Scientist: Which surface of the target does this nanobody cover?

Colleague: It lies across a strand and neighbouring helices of a bacterial DUF397 domain-containing protein. All structures and effects on binding here are computed, not measured.

Scientist: The target sequence is: MKYDERACKFNMDTGCVELALQDGRKISIDCTGVEDALDVTMAQRSELDYLIYNDPLGYADLILNGDPEEYLKNAAGSHELED

The starting binder is: EVQLVESGGGLVQPGGSLRLSCAASGFTSRIGATGWFRQAPGQEREFVAAISEVITSPDYSDSAEGRFTISRDNAKNTVYLQMNSLKPEDTGVYFCARSESPFSRGQYDVWGQGTQVTVSS

The predicted pose of the binder on its target:
Amino acid sequence: MKYDERACKFNMDTGCVELALQDGRKISIDCTGVEDALDVTMAQRSELDYLIYNDPLGYADLILNGDPEEYLKNAAGSHELED
Amino acid sequence: EVQLVESGGGLVQPGGSLRLSCAASGFTSRIGATGWFRQAPGQEREFVAAISEVITSPDYSDSAEGRFTISRDNAKNTVYLQMNSLKPEDTGVYFCARSESPFSRGQYDVWGQGTQVTVSS
């Protein structure tokens, strides 16, 4: 799967990370839905929110192509006190 | 282990409707996709529709668009395929499948046994 990296953003009005694929399809990731589906802890939610606001393309790649549960197991709490 | 059980198939007249159910047991994860596929006699299995817990819009094949609706009931761990305006060409065995990837047309790892849908006068 290939992305148009310039077309990935977080939409605060819908709560979604929006992404365009190079074949013209658009994908909208429901960030709250992800957090609910993964049943995240507060620390894990903070980690995902950090990605959403600071690296929405990295977030999208994690959800679509990666293993978010493994990522959160290793990275949870690294950004817990930021804000 | 995830197990998928399809139900709701049957015999229906052209123009009729059926609702298929895909009940999942075991660990159904997290963030993935559940899809419906169908296979007519002598044909290859083809994609019909898919839904993901985390992608806002379901994906439909060209033949399903406008007639079929896929939906999910998380409390029952069940995915539905509402089929309207059925045609004889829709006849076949319908399979439910699950993938750990939210990509709707990717590789599906777990398959149900199928439910027969027959559209005939």
């Amino acid at each position: 799967m290939k992305y148009d990296e310039r077309a990935c953003k977080f939409n605060m009005d819908t709560g979604c990370v929006e992404l365009a694929l190079q074949d013209g399809r658009k994908i909208s990731i429901d960030c709250t839905g992800v957090e609910d589906a993964l049943d995240v802890t507060m620390a894990q939610r903070s980690e995902l929110d950090y990605l959403i606001y600071n690296d929405p393309l990295g977030y999208a790649d994690l959800i679509l192509n990666g293993d978010p549960e493994e990522y959160l197991k290793n990275a949870a709490g690294s950004h817990e006190l930021e804000d | 282990e995830v197990q998928l059980v399809e139900s709701g198939g049957g015999l229906v007249q052209p123009g009729g409707s059926l609702r298929l159910s895909c009940a999942a047991s075991g660990f159904t994860s997290r963030i993935g996709a559940t899809g419906w596929f169908r296979q007519a006699p002598g044909q290859e299995r083809e994609f019909v529709a898919a839904i993901s817990e985390v992608i806002t819009s379901p994906d439909y094949s060209d033949s399903a668009e406008g007639r079929f609706t896929i939906s999910r009931d998380n409390a029952k761990n069940t995915v539905y395929l509402q089929m309207n305006s059925l045609k004889p060409e829709d006849t076949g065995v319908y399979f439910c499948a699950r993938s750990e990837s939210p990509f709707s047309r990717g590789q599906y790892d777990v398959w149900g046994q199928g439910t027969q849908v027959t559209v005939s006068s």

With each chain numbered sequentially, rather than by an antibody scheme, where do they meet?

Colleague: In CDR1, Arg30 forms a salt bridge with target Glu69, and Ile31 touches target Leu38 and Pro68. In CDR2, Val54 and Thr56 make backbone hydrogen bonds with target Asp30 and Ser28. In CDR3, Pro102 and Phe103 rest against target Leu64. This design is our first reference.

Scientist: Does alanine in place of the binder's Pro102 undermine that fit?

Colleague: No, it is predicted to improve it, and the variant becomes the reference. Alanine only grazes target Ile63 and Leu64, so local packing doesn't explain the gain. Elsewhere, binder Arg30 trades target Glu69 for the Asp36 backbone, and binder Ile31 trades target Pro68 for Val34, suggesting the binder settles differently.

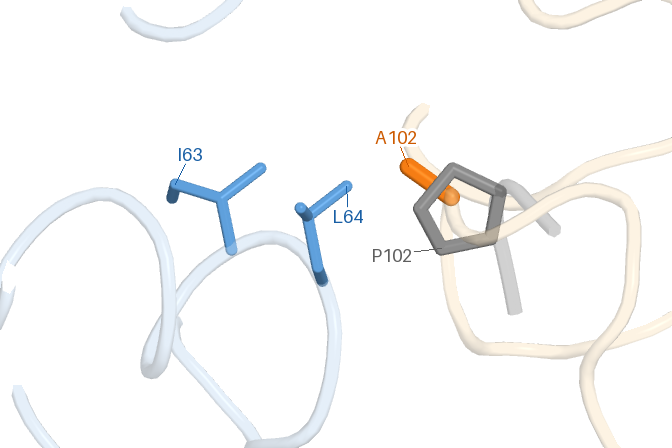
Alanine (orange) in place of Pro102 (gray), with target Ile63 and Leu64 (blue). Each close-up shows one of several predicted models, with close polar atoms joined by dashes; only those that persist from model to model count as bonds in the text.

Scientist: What does valine in place of Thr56 do?

Colleague: It strengthens predicted binding and is carried forward. Valine keeps the backbone pairing and packing with target Ser28 but loses threonine's extra hydrogen bond, while binder Phe103 gains target Lys2. Valine's preference for strands may help.

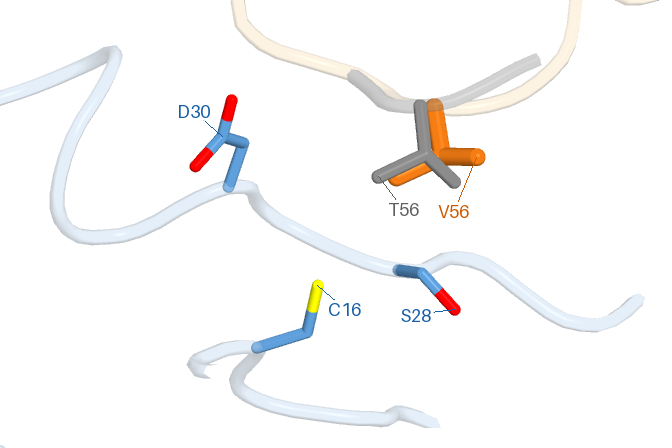
Valine in place of Thr56, with target Cys16, Ser28 and Asp30.

Scientist: Might the variant with methionine in place of Ile31 bind more poorly?

Colleague: No, similar binding is expected, so isoleucine stays. Both touch target Val34 and Leu38, and methionine exchanges Ala37 for Ile63, one hydrophobic partner for another.

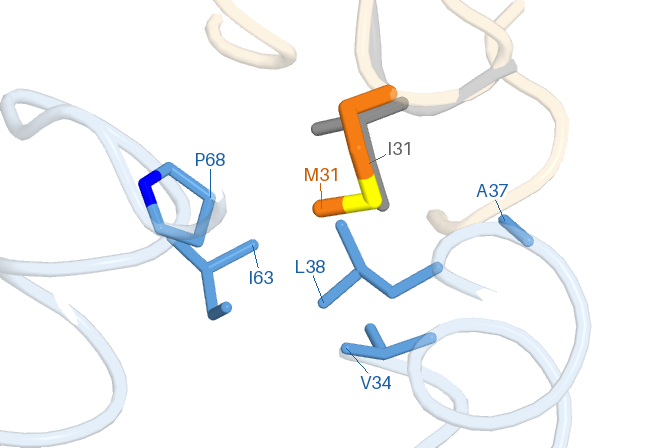
Methionine in place of Ile31, with target Val34, Ala37, Leu38 and Ile63.

Scientist: Does proline in place of Ala102 undermine the reference?

Colleague: Yes, severely in the prediction, so alanine stays. Proline sits more snugly against target Ile63 and Leu64, but binder Phe103 loses target Lys2. Its rigid ring may constrain this version of the loop unfavorably.

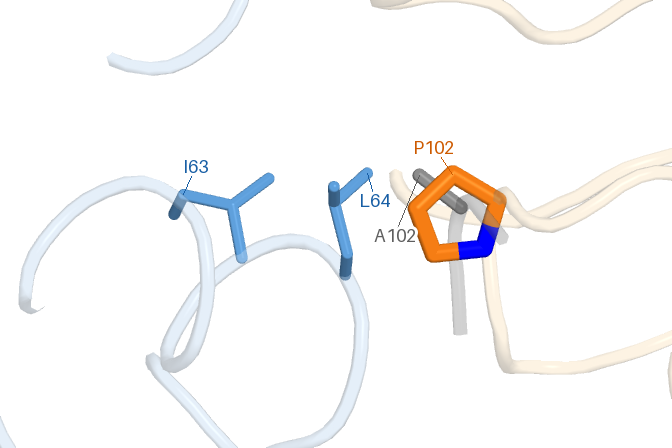
Proline in place of Ala102, with target Ile63 and Leu64.

Scientist: What does leucine in place of Phe103 do?

Colleague: It greatly weakens modelled binding and is dropped. Phenylalanine spans target Lys2, Tyr3, Ile27 and Leu64, whereas leucine reaches only Leu64, and binder Ile31 loses target Val34. Hydrophobicity alone seems insufficient without the broad ring.

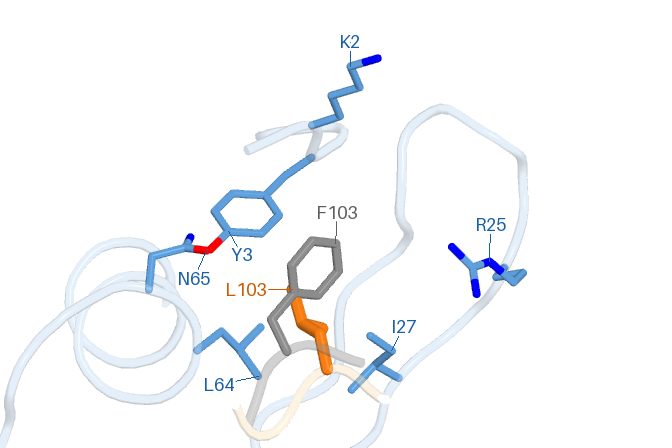
Leucine in place of Phe103, with target Lys2, Tyr3, Ile27 and Leu64.

Scientist: Might tyrosine in place of Ser101, with proline in place of Ala102, give poorer binding?

Colleague: No, better binding is expected, and this becomes the reference. Serine's hydrogen bond to the target's Leu64 backbone gives way to tyrosine lying against Asn65, while proline presses on target Ile63 and Leu64. Binder Ile31, Ile55 and Phe103 lose target Val34, Ile29 and Lys2, respectively. Since proline alone does harm, the gain presumably comes from tyrosine or from how the two fit together.

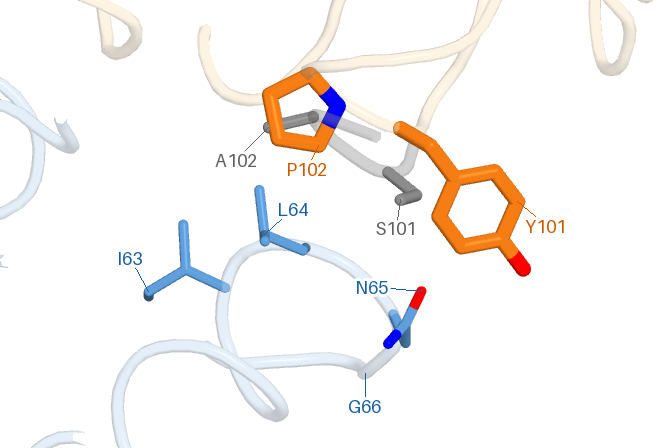
Tyrosine in place of Ser101 and proline in place of Ala102, with target Ile63, Leu64 and Asn65.

Scientist: Do methionine in place of Arg30 and histidine in place of Phe103 undermine that?

Colleague: Yes, predicted binding falls sharply, and neither is kept. Methionine still touches target Ala37 but loses arginine's salt bridge and hydrogen bond to Asp36. Histidine retains target Met1 and Ile27 but gives up Leu21 and Arg25. Either substitution, or both, could be responsible.

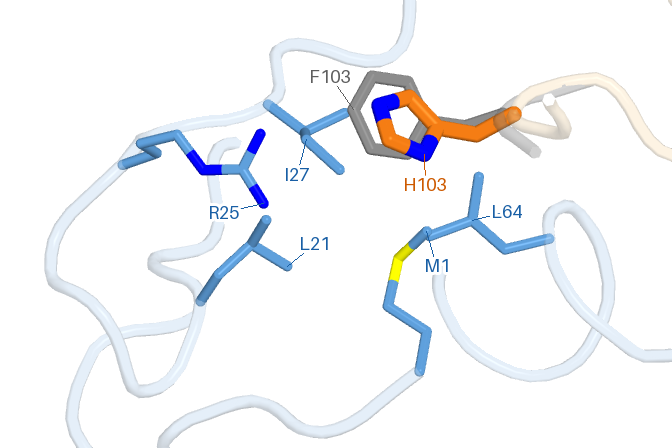
Histidine in place of Phe103, with target Met1, Leu21, Arg25 and Ile27.

Scientist: What does phenylalanine in place of Tyr101 do?

Colleague: Nothing notable; computed binding holds steady, and tyrosine stays. Either ring lies against target Asn65, so the hydroxyl appears dispensable.

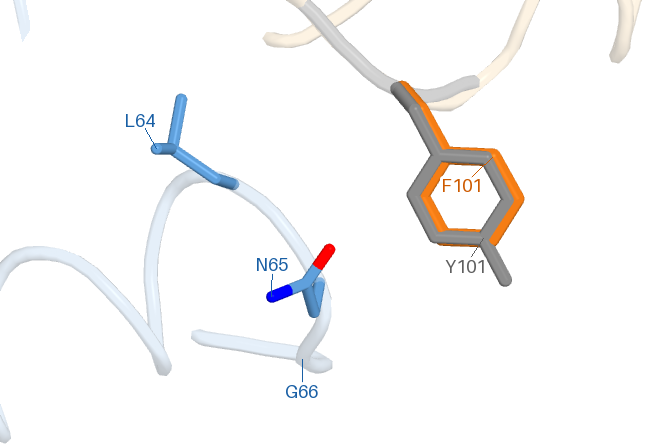
Phenylalanine in place of Tyr101, with target Leu64, Asn65 and Gly66.

Scientist: Might methionine in place of Ile31, plus glycine in place of Gln107, weaken binding?

Colleague: No, it is expected to be similar, and the reference stands. Methionine adds target Val34 and Ile63 to the Leu38 contact without evident benefit. Neither residue at binder position 107 makes lasting contact with the target.

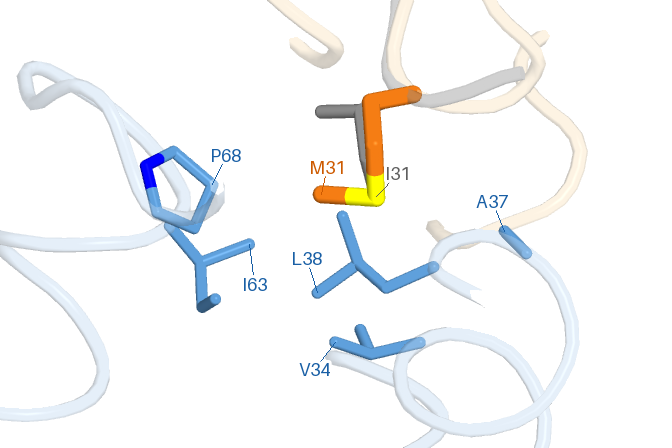
Methionine in place of Ile31, with target Val34, Leu38 and Ile63.

Scientist: Does aspartate in place of Phe103 undermine the interface?

Colleague: Yes, the predicted loss is large, so phenylalanine stays. Aspartate keeps target Met1 and forms a salt bridge with Arg25, but abandons Leu21 and Ile27. Binder Arg30 also loses its hydrogen bond to target Asp36, and binder Pro102 loses target Ile63, though binder Val56 gains target Asp30. A charge pair apparently cannot replace the ring's hydrophobic packing.

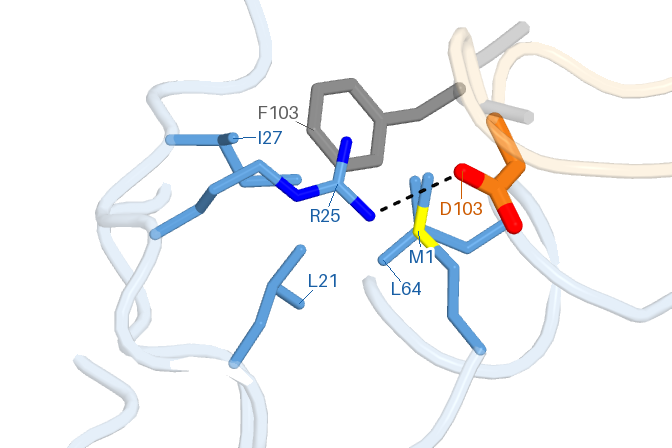
Aspartate in place of Phe103, with target Met1, Leu21, Arg25 and Ile27.

Scientist: What do valine in place of Ile31 and arginine in place of Tyr101 do?

Colleague: They weaken predicted binding and are dropped. Valine keeps target Leu38. Arginine still touches target Asn65 and adds hydrogen bonds to the Asn65 and Gly66 backbone, but binder Asp59 loses its salt bridge with target Arg25. Losing the ring may matter, although neither substitution is isolated.

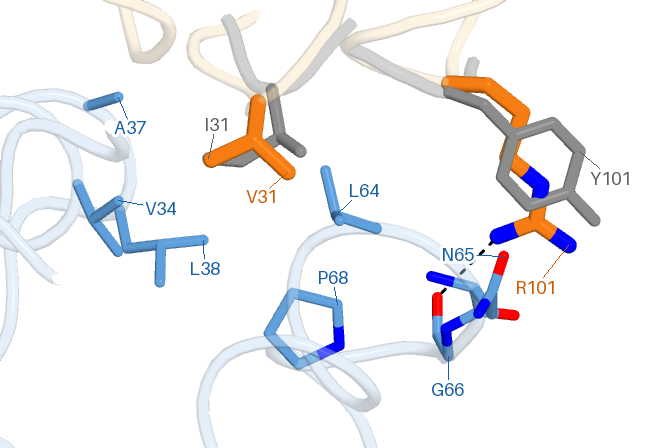
Valine in place of Ile31 and arginine in place of Tyr101, with target Leu38, Asn65 and Gly66.

Scientist: Might threonine in place of Ile31 give poorer binding?

Colleague: No, the prediction is about the same, and isoleucine stays. The smaller, more polar threonine still reaches target Leu38, suggesting a tolerant position. Binder Val56 also picks up target Asp30.

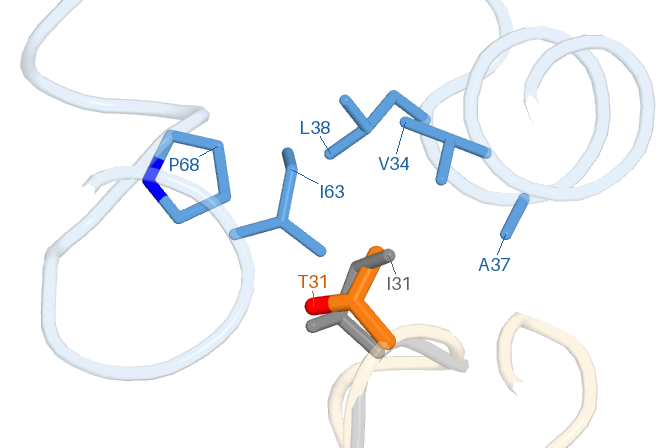
Threonine in place of Ile31, with target Val34, Ala37 and Leu38.

Scientist: Do leucine in place of Ile55 and arginine in place of Val56 undermine the reference?

Colleague: No, the variant is predicted to keep pace, without replacing it. Leucine shifts the contact from target Ile27 to Ile29. Arginine preserves the pairing with target Ser28 and adds a salt bridge to Asp30, a hydrogen bond to the Thr14 backbone and packing against Cys16. The cost of immobilizing a long, charged side chain may offset these, or the leucine may.

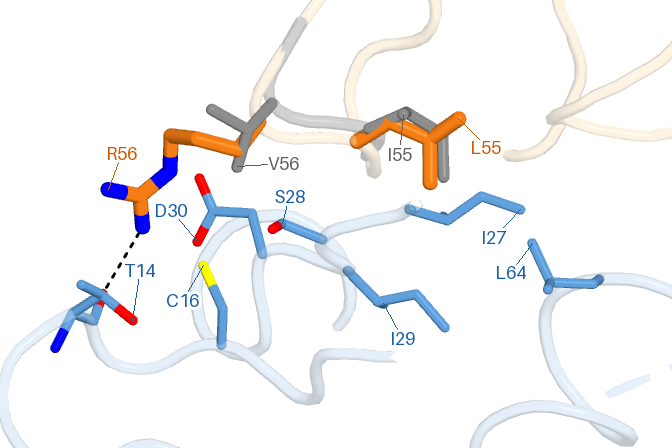
Leucine in place of Ile55 and arginine in place of Val56, with target Ile27, Ser28, Ile29 and Asp30.

Scientist: What does isoleucine in place of Tyr101 do?

Colleague: It greatly weakens computed binding, so tyrosine stays. Isoleucine loses target Asn65 and merely brushes Leu64. A branched side chain probably cannot cover the asparagine as a flat ring does.

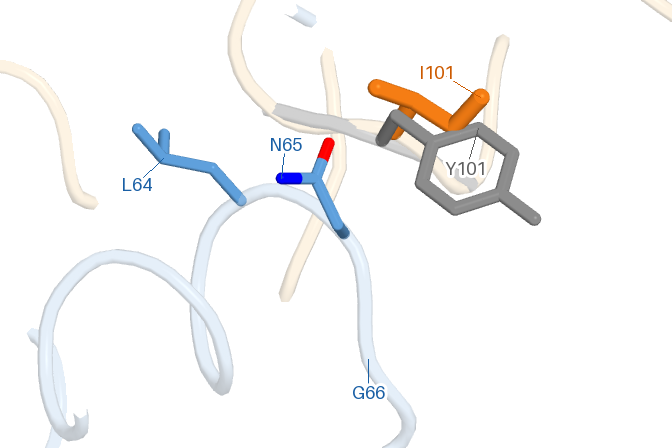
Isoleucine in place of Tyr101, with target Leu64, Asn65 and Gly66.

Scientist: Might glycine in place of Arg105 give poorer binding?

Colleague: Yes, far poorer binding is expected, and arginine stays. It sits near the like-charged target Arg25, while glycine makes no lasting contact, so the local contacts don't explain the loss. Glycine may loosen CDR3, and binder Arg30 also loses its hydrogen bond to target Asp36.

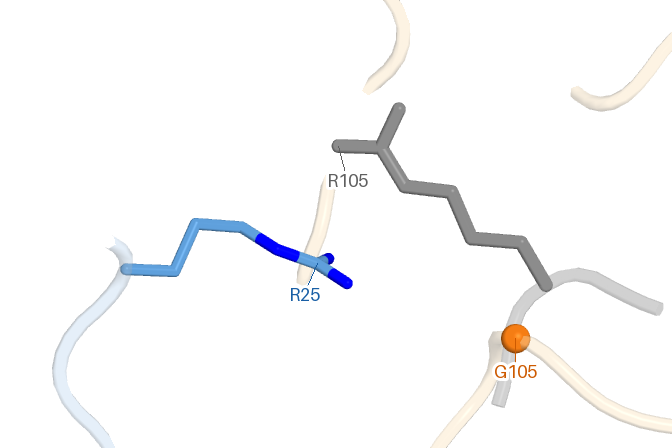
Glycine in place of Arg105, with target Arg25.

Scientist: Do leucine in place of Ile31 and tyrosine in place of Phe103 undermine the fit?

Colleague: No, modelled binding keeps pace, and the reference is unchanged. Leucine adds target Val34 and Pro68 to Leu38. Tyrosine retains target Met1, Leu21, Arg25 and Ile27 and adds a hydrogen bond to Arg25. Preserving the ring seems to matter more than the additions.

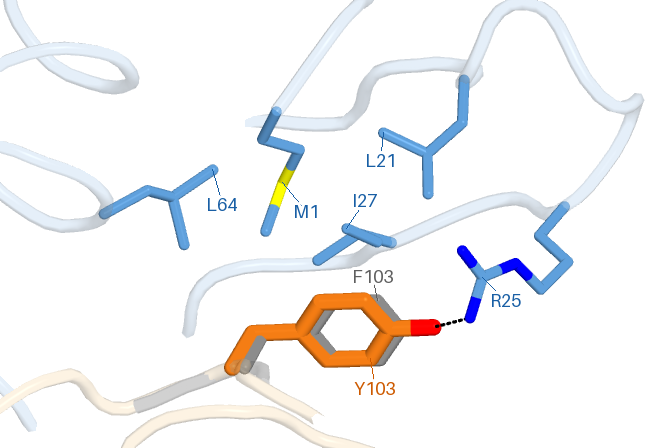
Tyrosine in place of Phe103, with target Met1, Leu21, Arg25 and Ile27.

Scientist: Which design is best overall?

Colleague: The one with valine in place of Thr56 and tyrosine in place of Ser101, with Pro102 as at the start. It is predicted to bind far better than the starting design, through a confidently modelled interface. Its sequence is: EVQLVESGGGLVQPGGSLRLSCAASGFTSRIGATGWFRQAPGQEREFVAAISEVIVSPDYSDSAEGRFTISRDNAKNTVYLQMNSLKPEDTGVYFCARSEYPFSRGQYDVWGQGTQVTVSS

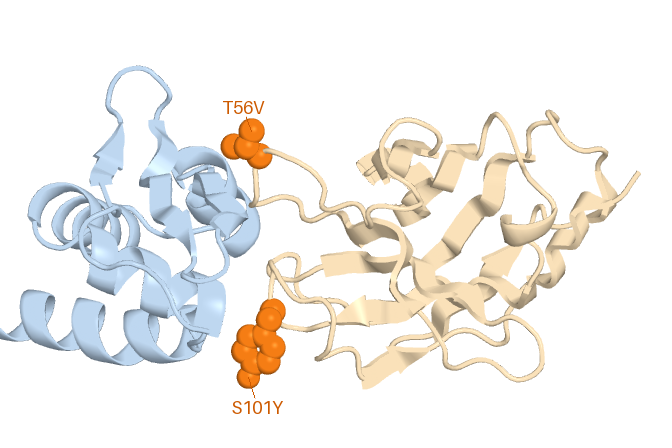
The final complex, with the target pale blue, the binder pale orange, and binder Val56 and Tyr101 as orange spheres.

Scientist: So what does this target want from a binder?

Colleague: The predictions favor phenylalanine or tyrosine at two CDR3 positions: 103, across target Met1, Leu21, Arg25 and Ile27, and 101, against target Asn65. Binder Pro102 works beside Tyr101, whereas alanine is preferred beside Ser101.

In CDR2, they favor backbone pairing with target Ser28 and Asp30, and valine over threonine at 56. The best design also pairs binder Arg30 with target Asp36 and binder Asp59 with target Arg25, though neither salt bridge is tested alone. Binder position 31 accepts various side chains that reach target Leu38.

They argue against leucine or aspartate at 103, isoleucine at 101 and glycine at 105, and against assuming that extra contacts make a better binder.